# What a DED Domain Asks of a Small Helical Binder

Our target is a DED domain-containing protein from the coral Acropora, and our binder is a minibinder of 65 residues. Here are the two chains.

Target sequence: MSEVTYNDLLYRISKRIDKINALEHVLYVCRGKLPHGASDTIRDTRSLFEKLEESNYLGVGSLRVLKDVLKALKEWDLHEKVENFERLRGEYEKLRETVIRVLEELNDMERLKSAVGKRKIPKERKNDVRSLVNVLRTDCLDLFRGIFTELNNDELRTALEKYQNRRTQYEACEKEEGSLVT

Starting binder sequence: QAEFTEEDEDELEEILYEDELLEEEIEAQAPYLSEEQIEYFRSRRRRRRRRRIRRVLRRVLLRRR

Where do they meet? Two binder helices lie against a largely helical target surface. The binder's helix 1 runs past the target's Lys120 to Arg125, its Val135 to Asp139, and its N-terminal Ser2 to Val4. The binder's helix 2 covers the target's Asn7, Asp8 and Tyr11, then continues to Arg46 and the acidic group Glu50, Glu53 and Glu54. So the site mixes greasy patches with charges of both signs.

Every structure and every effect on binding here is computed: presumably a reasonable guess from a structure prediction model, never a measurement. We compare each design with the baseline, the best design so far.

## 1. Leu21Asp

Up, down or flat: how is the Leu21Asp variant predicted to affect binding? Flat, so the baseline stays.

What does position 21 do? It sits on the binder's helix 1, where Leu21 only grazes the target's Val135 and Asp139. Asp21 gains a salt bridge with the target's Arg137, but its negative charge also lies close to the target's Asp139. The attraction and the repulsion may roughly cancel.

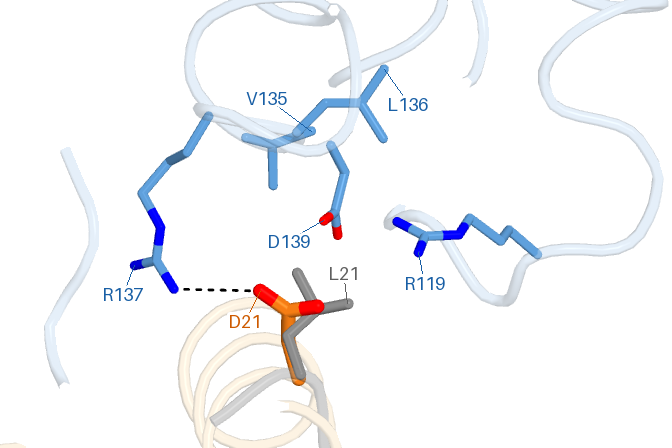
Leu21Asp on the binder, with the old side chain in gray, the new one in orange and the target's Arg119, Val135, Leu136, Arg137 and Asp139 in blue. Only one of the repeated predictions is pictured each time, with dashes for its possible hydrogen bonds; some don't hold up in repeat predictions, and the text doesn't count them.

## 2. Glu36Leu and Ser43Trp

Would you expect the variant with Glu36Leu and Ser43Trp to bind more tightly or more loosely than the baseline? Far more loosely, by the prediction, and the baseline stays.

Both mutations are on the binder's helix 2. Glu36 hydrogen-bonds to the target's Tyr11, rests against it, and forms a salt bridge with the target's Lys15. Ser43 has no steady contact. Leucine cannot replace Glu36's charge, which may be part of the loss. But the model doesn't place either new side chain reliably, and the two mutations are not separated.

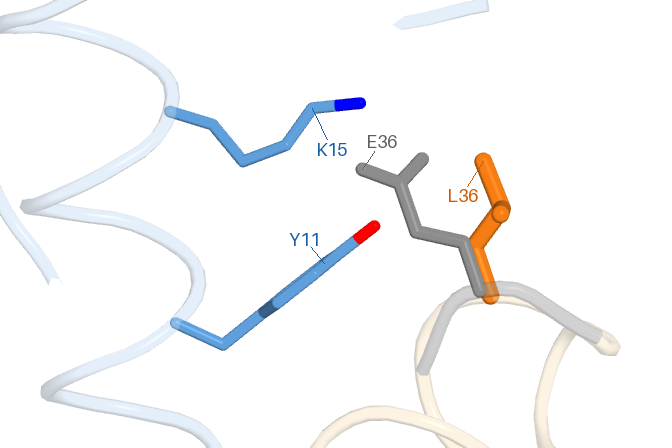
Glu36Leu on the binder, shown with the target's Tyr11 and Lys15.

## 3. Glu36Arg and Arg47Lys

Briefly, what do Glu36Arg and Arg47Lys do to predicted binding? They impair it, and we keep the baseline.

Glu36 is the partner of the target's Lys15, as we have just seen. Further along the same helix, the binder's Arg47 lies against the target's Glu50 and pairs with its Glu54. Lysine keeps the positive charge at 47, whereas arginine reverses the charge at 36 and would face Lys15 with like charge. That reversal is a plausible cause, though neither new side chain has a trustworthy position and the pair was made together.

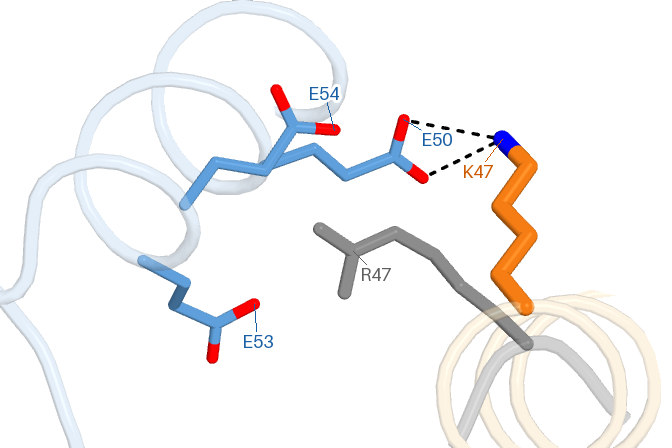
Arg47Lys on the binder, shown with the target's Glu50, Glu53 and Glu54.

## 4. Arg47Ser

Up, down or flat: where does the model put binding for the Arg47Ser variant? Up, by a large margin, and this design becomes the baseline.

Are you surprised? Arg47 gives up its salt bridge with the target's Glu54, and the small Ser47 offers a hydrogen bond to the target's Glu50 instead. Look at the neighbors, though: the binder's Tyr40 now also touches the target's Leu10, and the binder's Arg51 rests on Glu54. A smaller residue at 47 may let the helix's other side chains settle better. This mutation stands alone, so the predicted gain belongs to it.

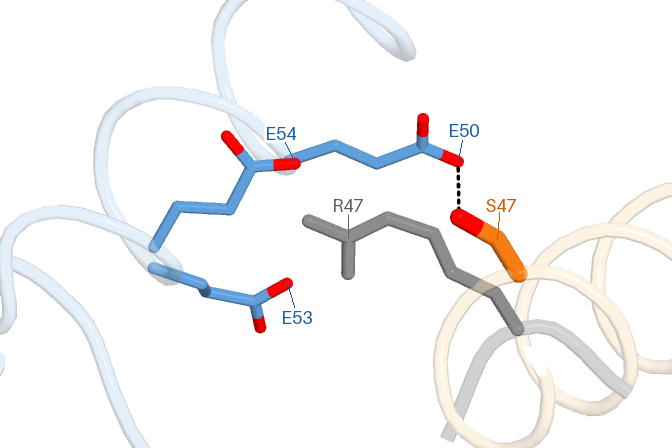
Arg47Ser on the binder, shown with the target's Glu50, Glu53 and Glu54.

## 5. Glu25Asn and Ile26Val

Would you say that Glu25Asn with Ile26Val makes the binder hold more tightly or more loosely than the baseline? Much more loosely, according to the prediction, so the baseline is unchanged.

Both positions lie on helix 1, near the start of the target chain. Glu25 hydrogen-bonds to the target's Ser2 and also touches its Val4, while Ile26 has only slight contact with Val4. The model gives no dependable placement for Asn25 or Val26. The contacts therefore don't explain so large a drop, and we can't assign it to either mutation.

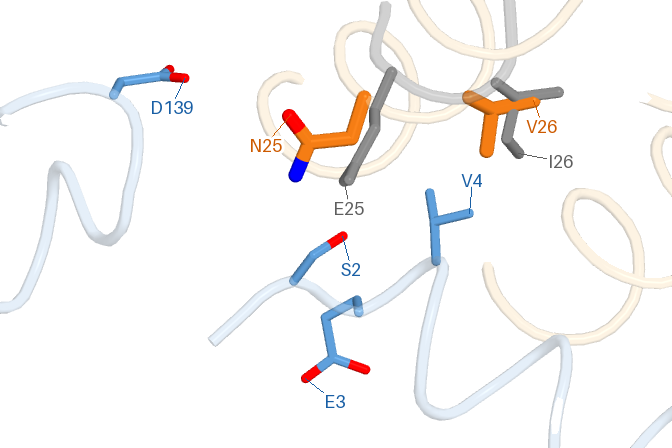
Glu25Asn and Ile26Val on the binder, shown with the target's Ser2, Glu3, Val4 and Asp139.

## 6. Glu6Asn and Arg48Trp

Briefly, Glu6Asn and Arg48Trp: what happens to predicted binding? It gets worse, and the baseline stays.

Glu6, on helix 1, is only marginally in touch with the target's Lys123, and Asn6 finds no steady partner. Arg48, on helix 2, forms a salt bridge with the target's Glu3, although it also sits near the like-charged Arg137. Trp48 makes no steady contact at all. Losing the positive charge that pairs with Glu3 may matter here, but the two mutations came together.

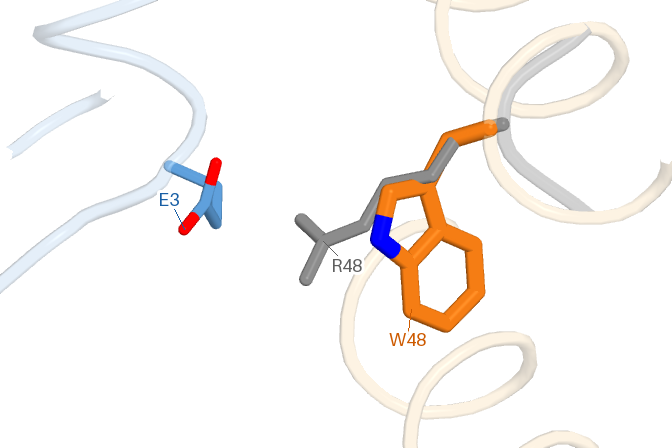
Arg48Trp on the binder, shown with the target's Glu3.

## 7. Phe41Leu and Ser47His

Up, down or flat: how should the Phe41Leu and Ser47His variant fare in the prediction? Down, and far down. The baseline holds.

Phe41 sits on helix 2 and covers the target's Val4, Asn7 and Asp8. Leu41 is smaller, has no aromatic ring, and keeps only Asn7. At 47, histidine packs against the target's Glu50, where serine had hydrogen-bonded to it. The shrunken contact at 41 is a reasonable suspect, but the bulkier residue at 47 could contribute too.

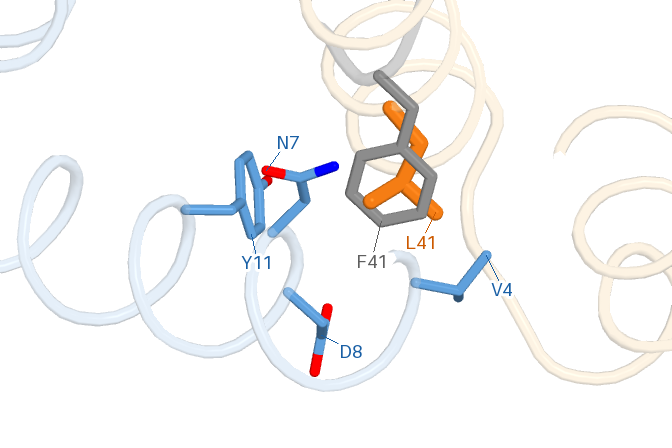
Phe41Leu on the binder, shown with the target's Val4, Asn7, Asp8 and Tyr11.

## 8. Leu21Tyr, Glu25Met and Tyr40Trp

Does the variant with Leu21Tyr, Glu25Met and Tyr40Trp bind more tightly or more loosely than the baseline? Neither; it is predicted to bind about as well, and the baseline stays.

What changes underneath? Tyr21 rests on the target's Arg137, just as Leu21 did. Met25 keeps Val4 but loses the hydrogen bond to Ser2. Trp40 holds the target's Leu10, Tyr11 and Arg46 and adds Phe49. Elsewhere the binder's Glu13 gains a salt bridge with the target's Lys123, while the binder's Arg48 loses the one with Glu3. Gains and losses may balance, but three mutations at once hide any single effect.

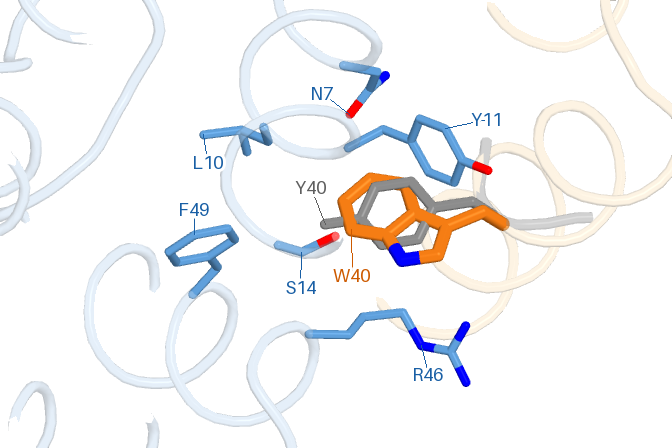
Tyr40Trp on the binder, shown with the target's Asn7, Leu10, Tyr11, Ser14, Arg46 and Phe49.

## 9. Gln37Leu

Briefly, Gln37Leu and predicted binding? It impairs it, and the baseline remains.

Here we have one mutation on its own. Gln37, on helix 2, hydrogen-bonds to the target's Asp8 and rests on its Tyr11. Leu37 keeps Tyr11, but a leucine side chain cannot hydrogen-bond, so the link to Asp8 goes. That loss probably counts. Nearby, the binder's Glu36 also loses its packing on Tyr11, Tyr40 its touch on Leu10, and Ser47 its hydrogen bond to Glu50.

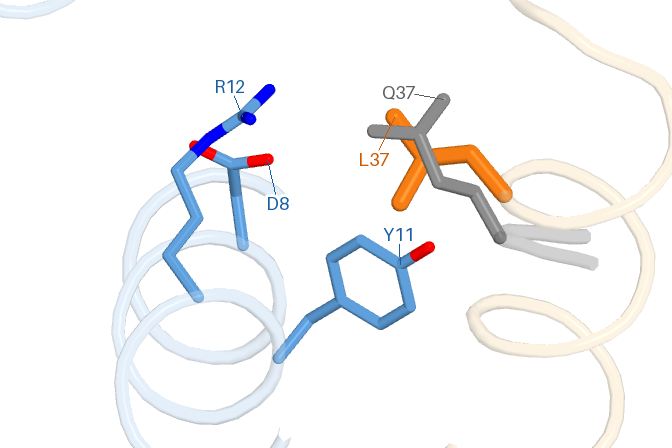
Gln37Leu on the binder, shown with the target's Asp8, Tyr11 and Arg12.

## 10. Leu21Ala and Tyr40Leu

Up, down or flat: what is the predicted effect of Leu21Ala with Tyr40Leu? Down, by a wide margin, so the baseline carries on.

Leu21 lies against the target's Arg137, and alanine has less side chain to offer there. Tyr40 spreads over the target's Leu10, Tyr11 and Arg46, and leucine brings no aromatic ring to that patch. Losing the ring is the likelier cause, but this is an inference: neither replacement is placed with confidence, and the mutations are not tested apart.

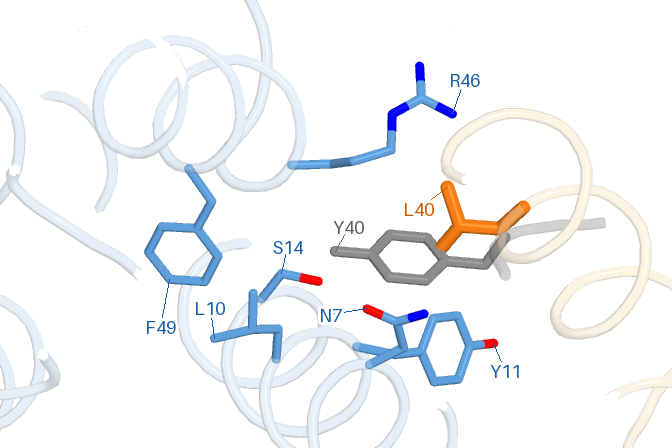
Tyr40Leu on the binder, shown with the target's Asn7, Leu10, Tyr11, Ser14, Arg46 and Phe49.

## 11. Glu6Tyr, Tyr40Met and Phe41Met

Would this binder hold more tightly or more loosely with Glu6Tyr, Tyr40Met and Phe41Met? Far more loosely, the model predicts, and the baseline stays.

Glu6 has little contact to lose. Tyr40 and Phe41 are another matter: side by side on helix 2, they cover the target's Leu10, Tyr11 and Arg46 and its Val4, Asn7 and Asp8. Methionine is greasy but not aromatic, and removing both rings together may be costly. None of the three new side chains has a reliable position, so their shares remain unknown.

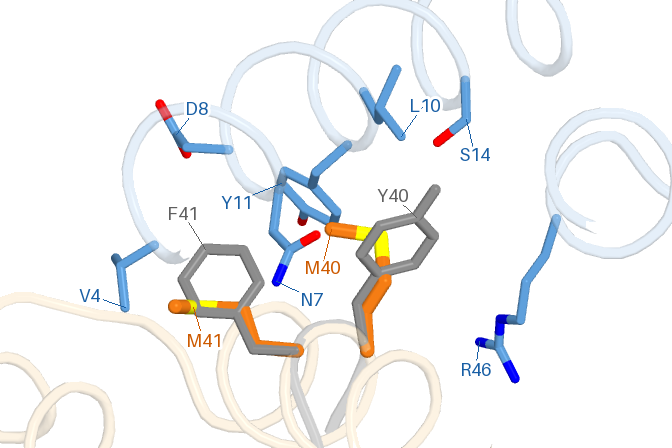
Tyr40Met and Phe41Met, laid onto the earlier design's pose, with the target's Val4, Asn7, Asp8, Leu10, Tyr11, Ser14 and Arg46.

## 12. Tyr40Trp and Arg51Phe

Briefly, Tyr40Trp with Arg51Phe: what becomes of predicted binding? It improves, and this design is the new baseline.

Trp40 keeps the target's Leu10, Tyr11 and Arg46 and reaches Ser14 as well. Phe51, near the far end of helix 2, still rests on the target's Glu54, as Arg51 did. The larger aromatic surface at 40 may help, but the gain belongs to the pair. It also comes despite a loss: the binder's Phe41 no longer touches Val4.

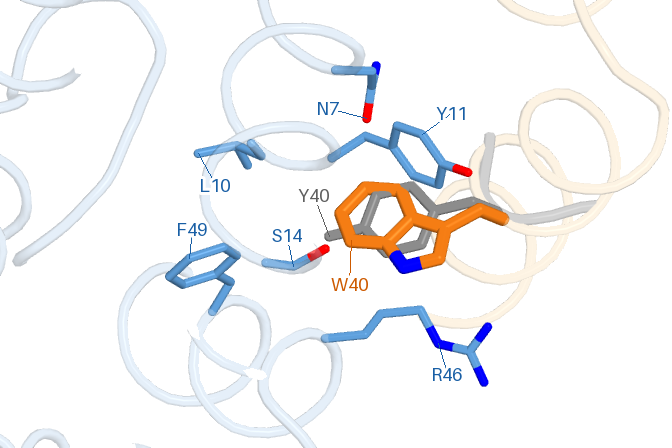
Tyr40Trp on the binder, shown with the target's Asn7, Leu10, Tyr11, Ser14, Arg46 and Phe49.

## 13. Glu14Leu, Leu33Tyr and Arg44Met

Up, down or flat: how does the model rate Glu14Leu, Leu33Tyr and Arg44Met together? Up, and the baseline moves again.

On helix 1, Leu14 gives up Glu14's salt bridge with the target's Arg125 and keeps only light contacts. On helix 2, Met44 gives up a hydrogen bond to Asn7 and a salt bridge with Glu53, and packs on the target's Arg46 and Glu50. In the loop between the helices, Leu33 hardly meets the target, while Tyr33 packs on Val4 and Asp8. That new contact may drive the gain, though the three are never separated.

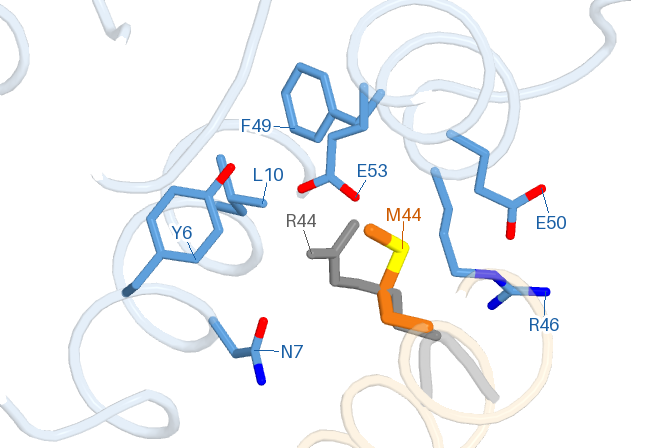
Arg44Met on the binder, shown with the target's Tyr6, Asn7, Leu10, Arg46, Phe49, Glu50 and Glu53.

## 14. Leu21Lys and Arg48Lys

Is the Leu21Lys and Arg48Lys variant predicted to bind more tightly or more loosely? Neither; it comes out about level, and the baseline stays.

Lys21 forms a salt bridge with the target's Asp139 but sits near its like-charged Arg119. In this baseline Arg48 hydrogen-bonds to the target's Asn7 and pairs with Glu53; Lys48 pairs with Glu3 instead. Keeping a positive charge at 48 may be enough to hold the balance.

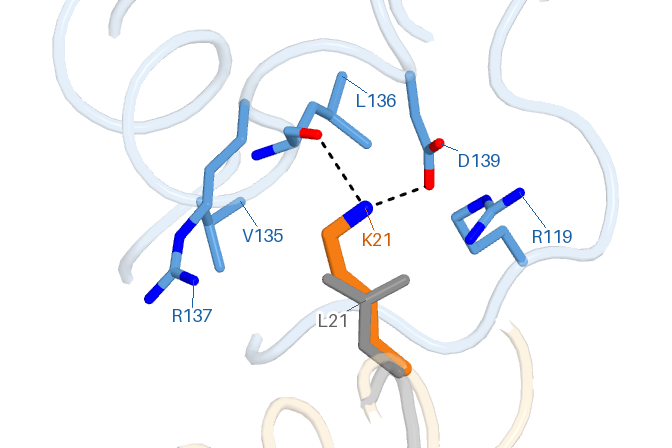
Leu21Lys on the binder, shown with the target's Arg119, Val135, Leu136, Arg137 and Asp139.

## 15. Asp10Ser and Trp40Phe

Briefly, Asp10Ser and Trp40Phe: any effect on predicted binding? None to speak of, so the baseline is kept.

Asp10, on helix 1, sits against the target's Glu124, negative beside negative. Ser10 removes that clash of charge and hydrogen-bonds to Glu124. Phe40 keeps Leu10, Tyr11, Ser14 and Arg46 but loses Trp40's contact with Phe49. An aromatic ring remains at 40, which may be why little changes.

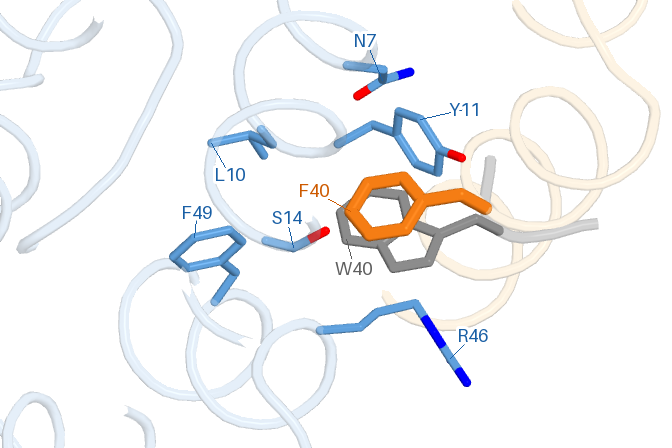
Trp40Phe on the binder, shown with the target's Asn7, Leu10, Tyr11, Ser14, Arg46 and Phe49.

## 16. Glu13Gln and Glu25Ala

Up, down or flat: what does the prediction say for Glu13Gln with Glu25Ala? Flat, and the baseline stays.

Gln13 rests on the target's Pro122 just as Glu13 did. Ala25, however, drops every hydrogen bond that Glu25 makes to the target's Ser2, Glu3 and Val4, and keeps only a touch on Glu3. Why does that cost so little? The contacts don't tell us.

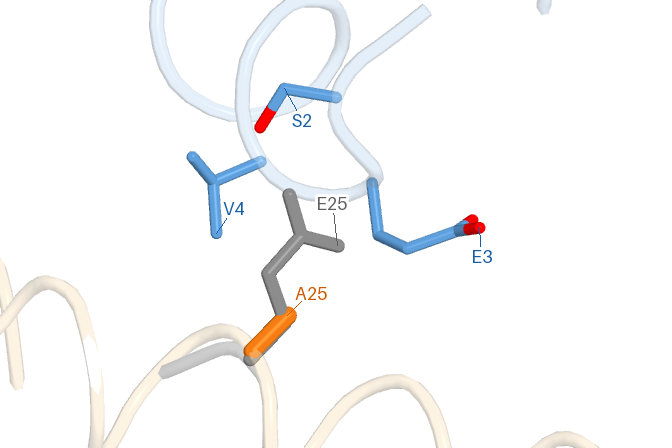
Glu25Ala on the binder, shown with the target's Ser2, Glu3 and Val4.

## 17. Leu14Glu and Tyr17Phe

Would Leu14Glu with Tyr17Phe make this binder hold more tightly or more loosely? Neither, the model predicts; binding is about the same, and the baseline stands.

Glu14 regains the salt bridge with the target's Arg125. Phe17 loses Tyr17's hydrogen bond to the backbone of Val135, but spreads over the target's Arg119, Lys120 and Ile121 as well as Pro122 and Val135. The broader packing and the new salt bridge may offset the lost hydrogen bond.

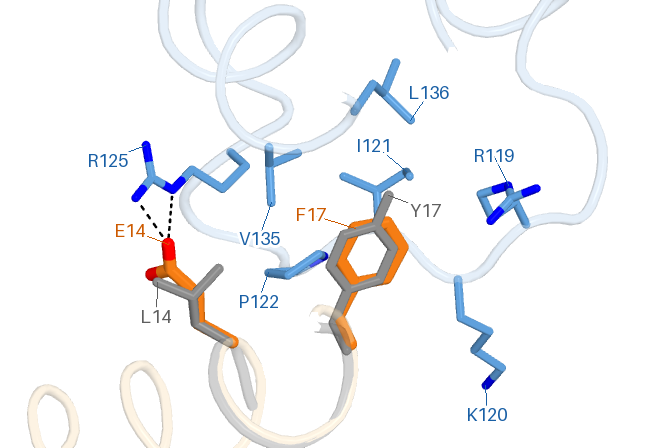
Leu14Glu and Tyr17Phe on the binder, shown with the target's Arg119, Lys120, Ile121, Pro122, Arg125, Val135 and Leu136.

## What this target wants

The best design overall is the one from the thirteenth question, carrying Glu14Leu, Leu33Tyr, Tyr40Trp, Arg44Met, Arg47Ser and Arg51Phe. It is predicted to bind far better than the start.

Final binder sequence: QAEFTEEDEDELELILYEDELLEEEIEAQAPYYSEEQIEWFRSMRRSRRRFRIRRVLRRVLLRRR

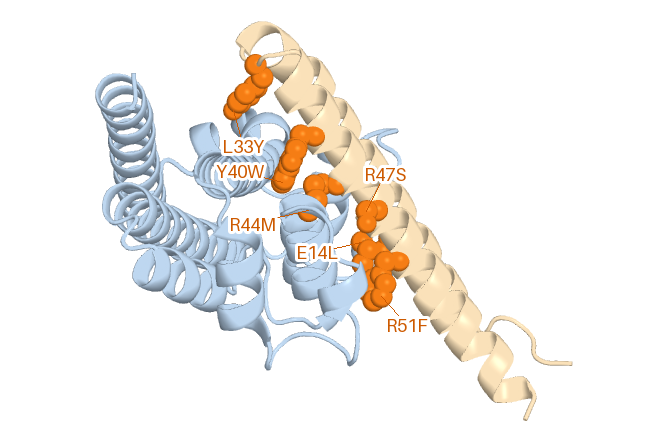
The whole final complex, with the target in pale blue, the binder in pale orange and the side chains that differ from the start as orange spheres.

So what do the predictions favor? First, aromatic side chains in the middle of helix 2. Position 40 lies over the target's Leu10, Tyr11 and Arg46, and tyrosine, tryptophan and phenylalanine all appear in designs that hold up, while leucine and methionine appear only in ones that fall far behind. Phe41 beside it also looks worth keeping, though its replacements never came alone.

Second, polar side chains where the target offers partners. Gln37, facing Asp8, has the clearest support because leucine was tried there by itself. Glu36, facing Lys15, looks valuable, and a positive charge at 48 seems safer than tryptophan, but both lessons rest on combined mutations.

Third, a small residue at 47. Serine alone brings a large predicted gain over arginine, even at the cost of a salt bridge. Tyr33, Met44 and Phe51 belong to winning combinations, so their separate worth is open.

Where is there freedom? Position 21 accepts aspartate alone, and tyrosine or lysine in combination, with little predicted change. Positions 10, 13, 14 and 17 also tolerate the combined changes tried in the later designs. Position 25 is less clear: methionine and alanine pass in combinations, but asparagine sits in one that fails badly.

What should we avoid? Above all, stripping the rings from 40 and 41, trading Gln37 for a greasy residue, and assuming that every added salt bridge must help.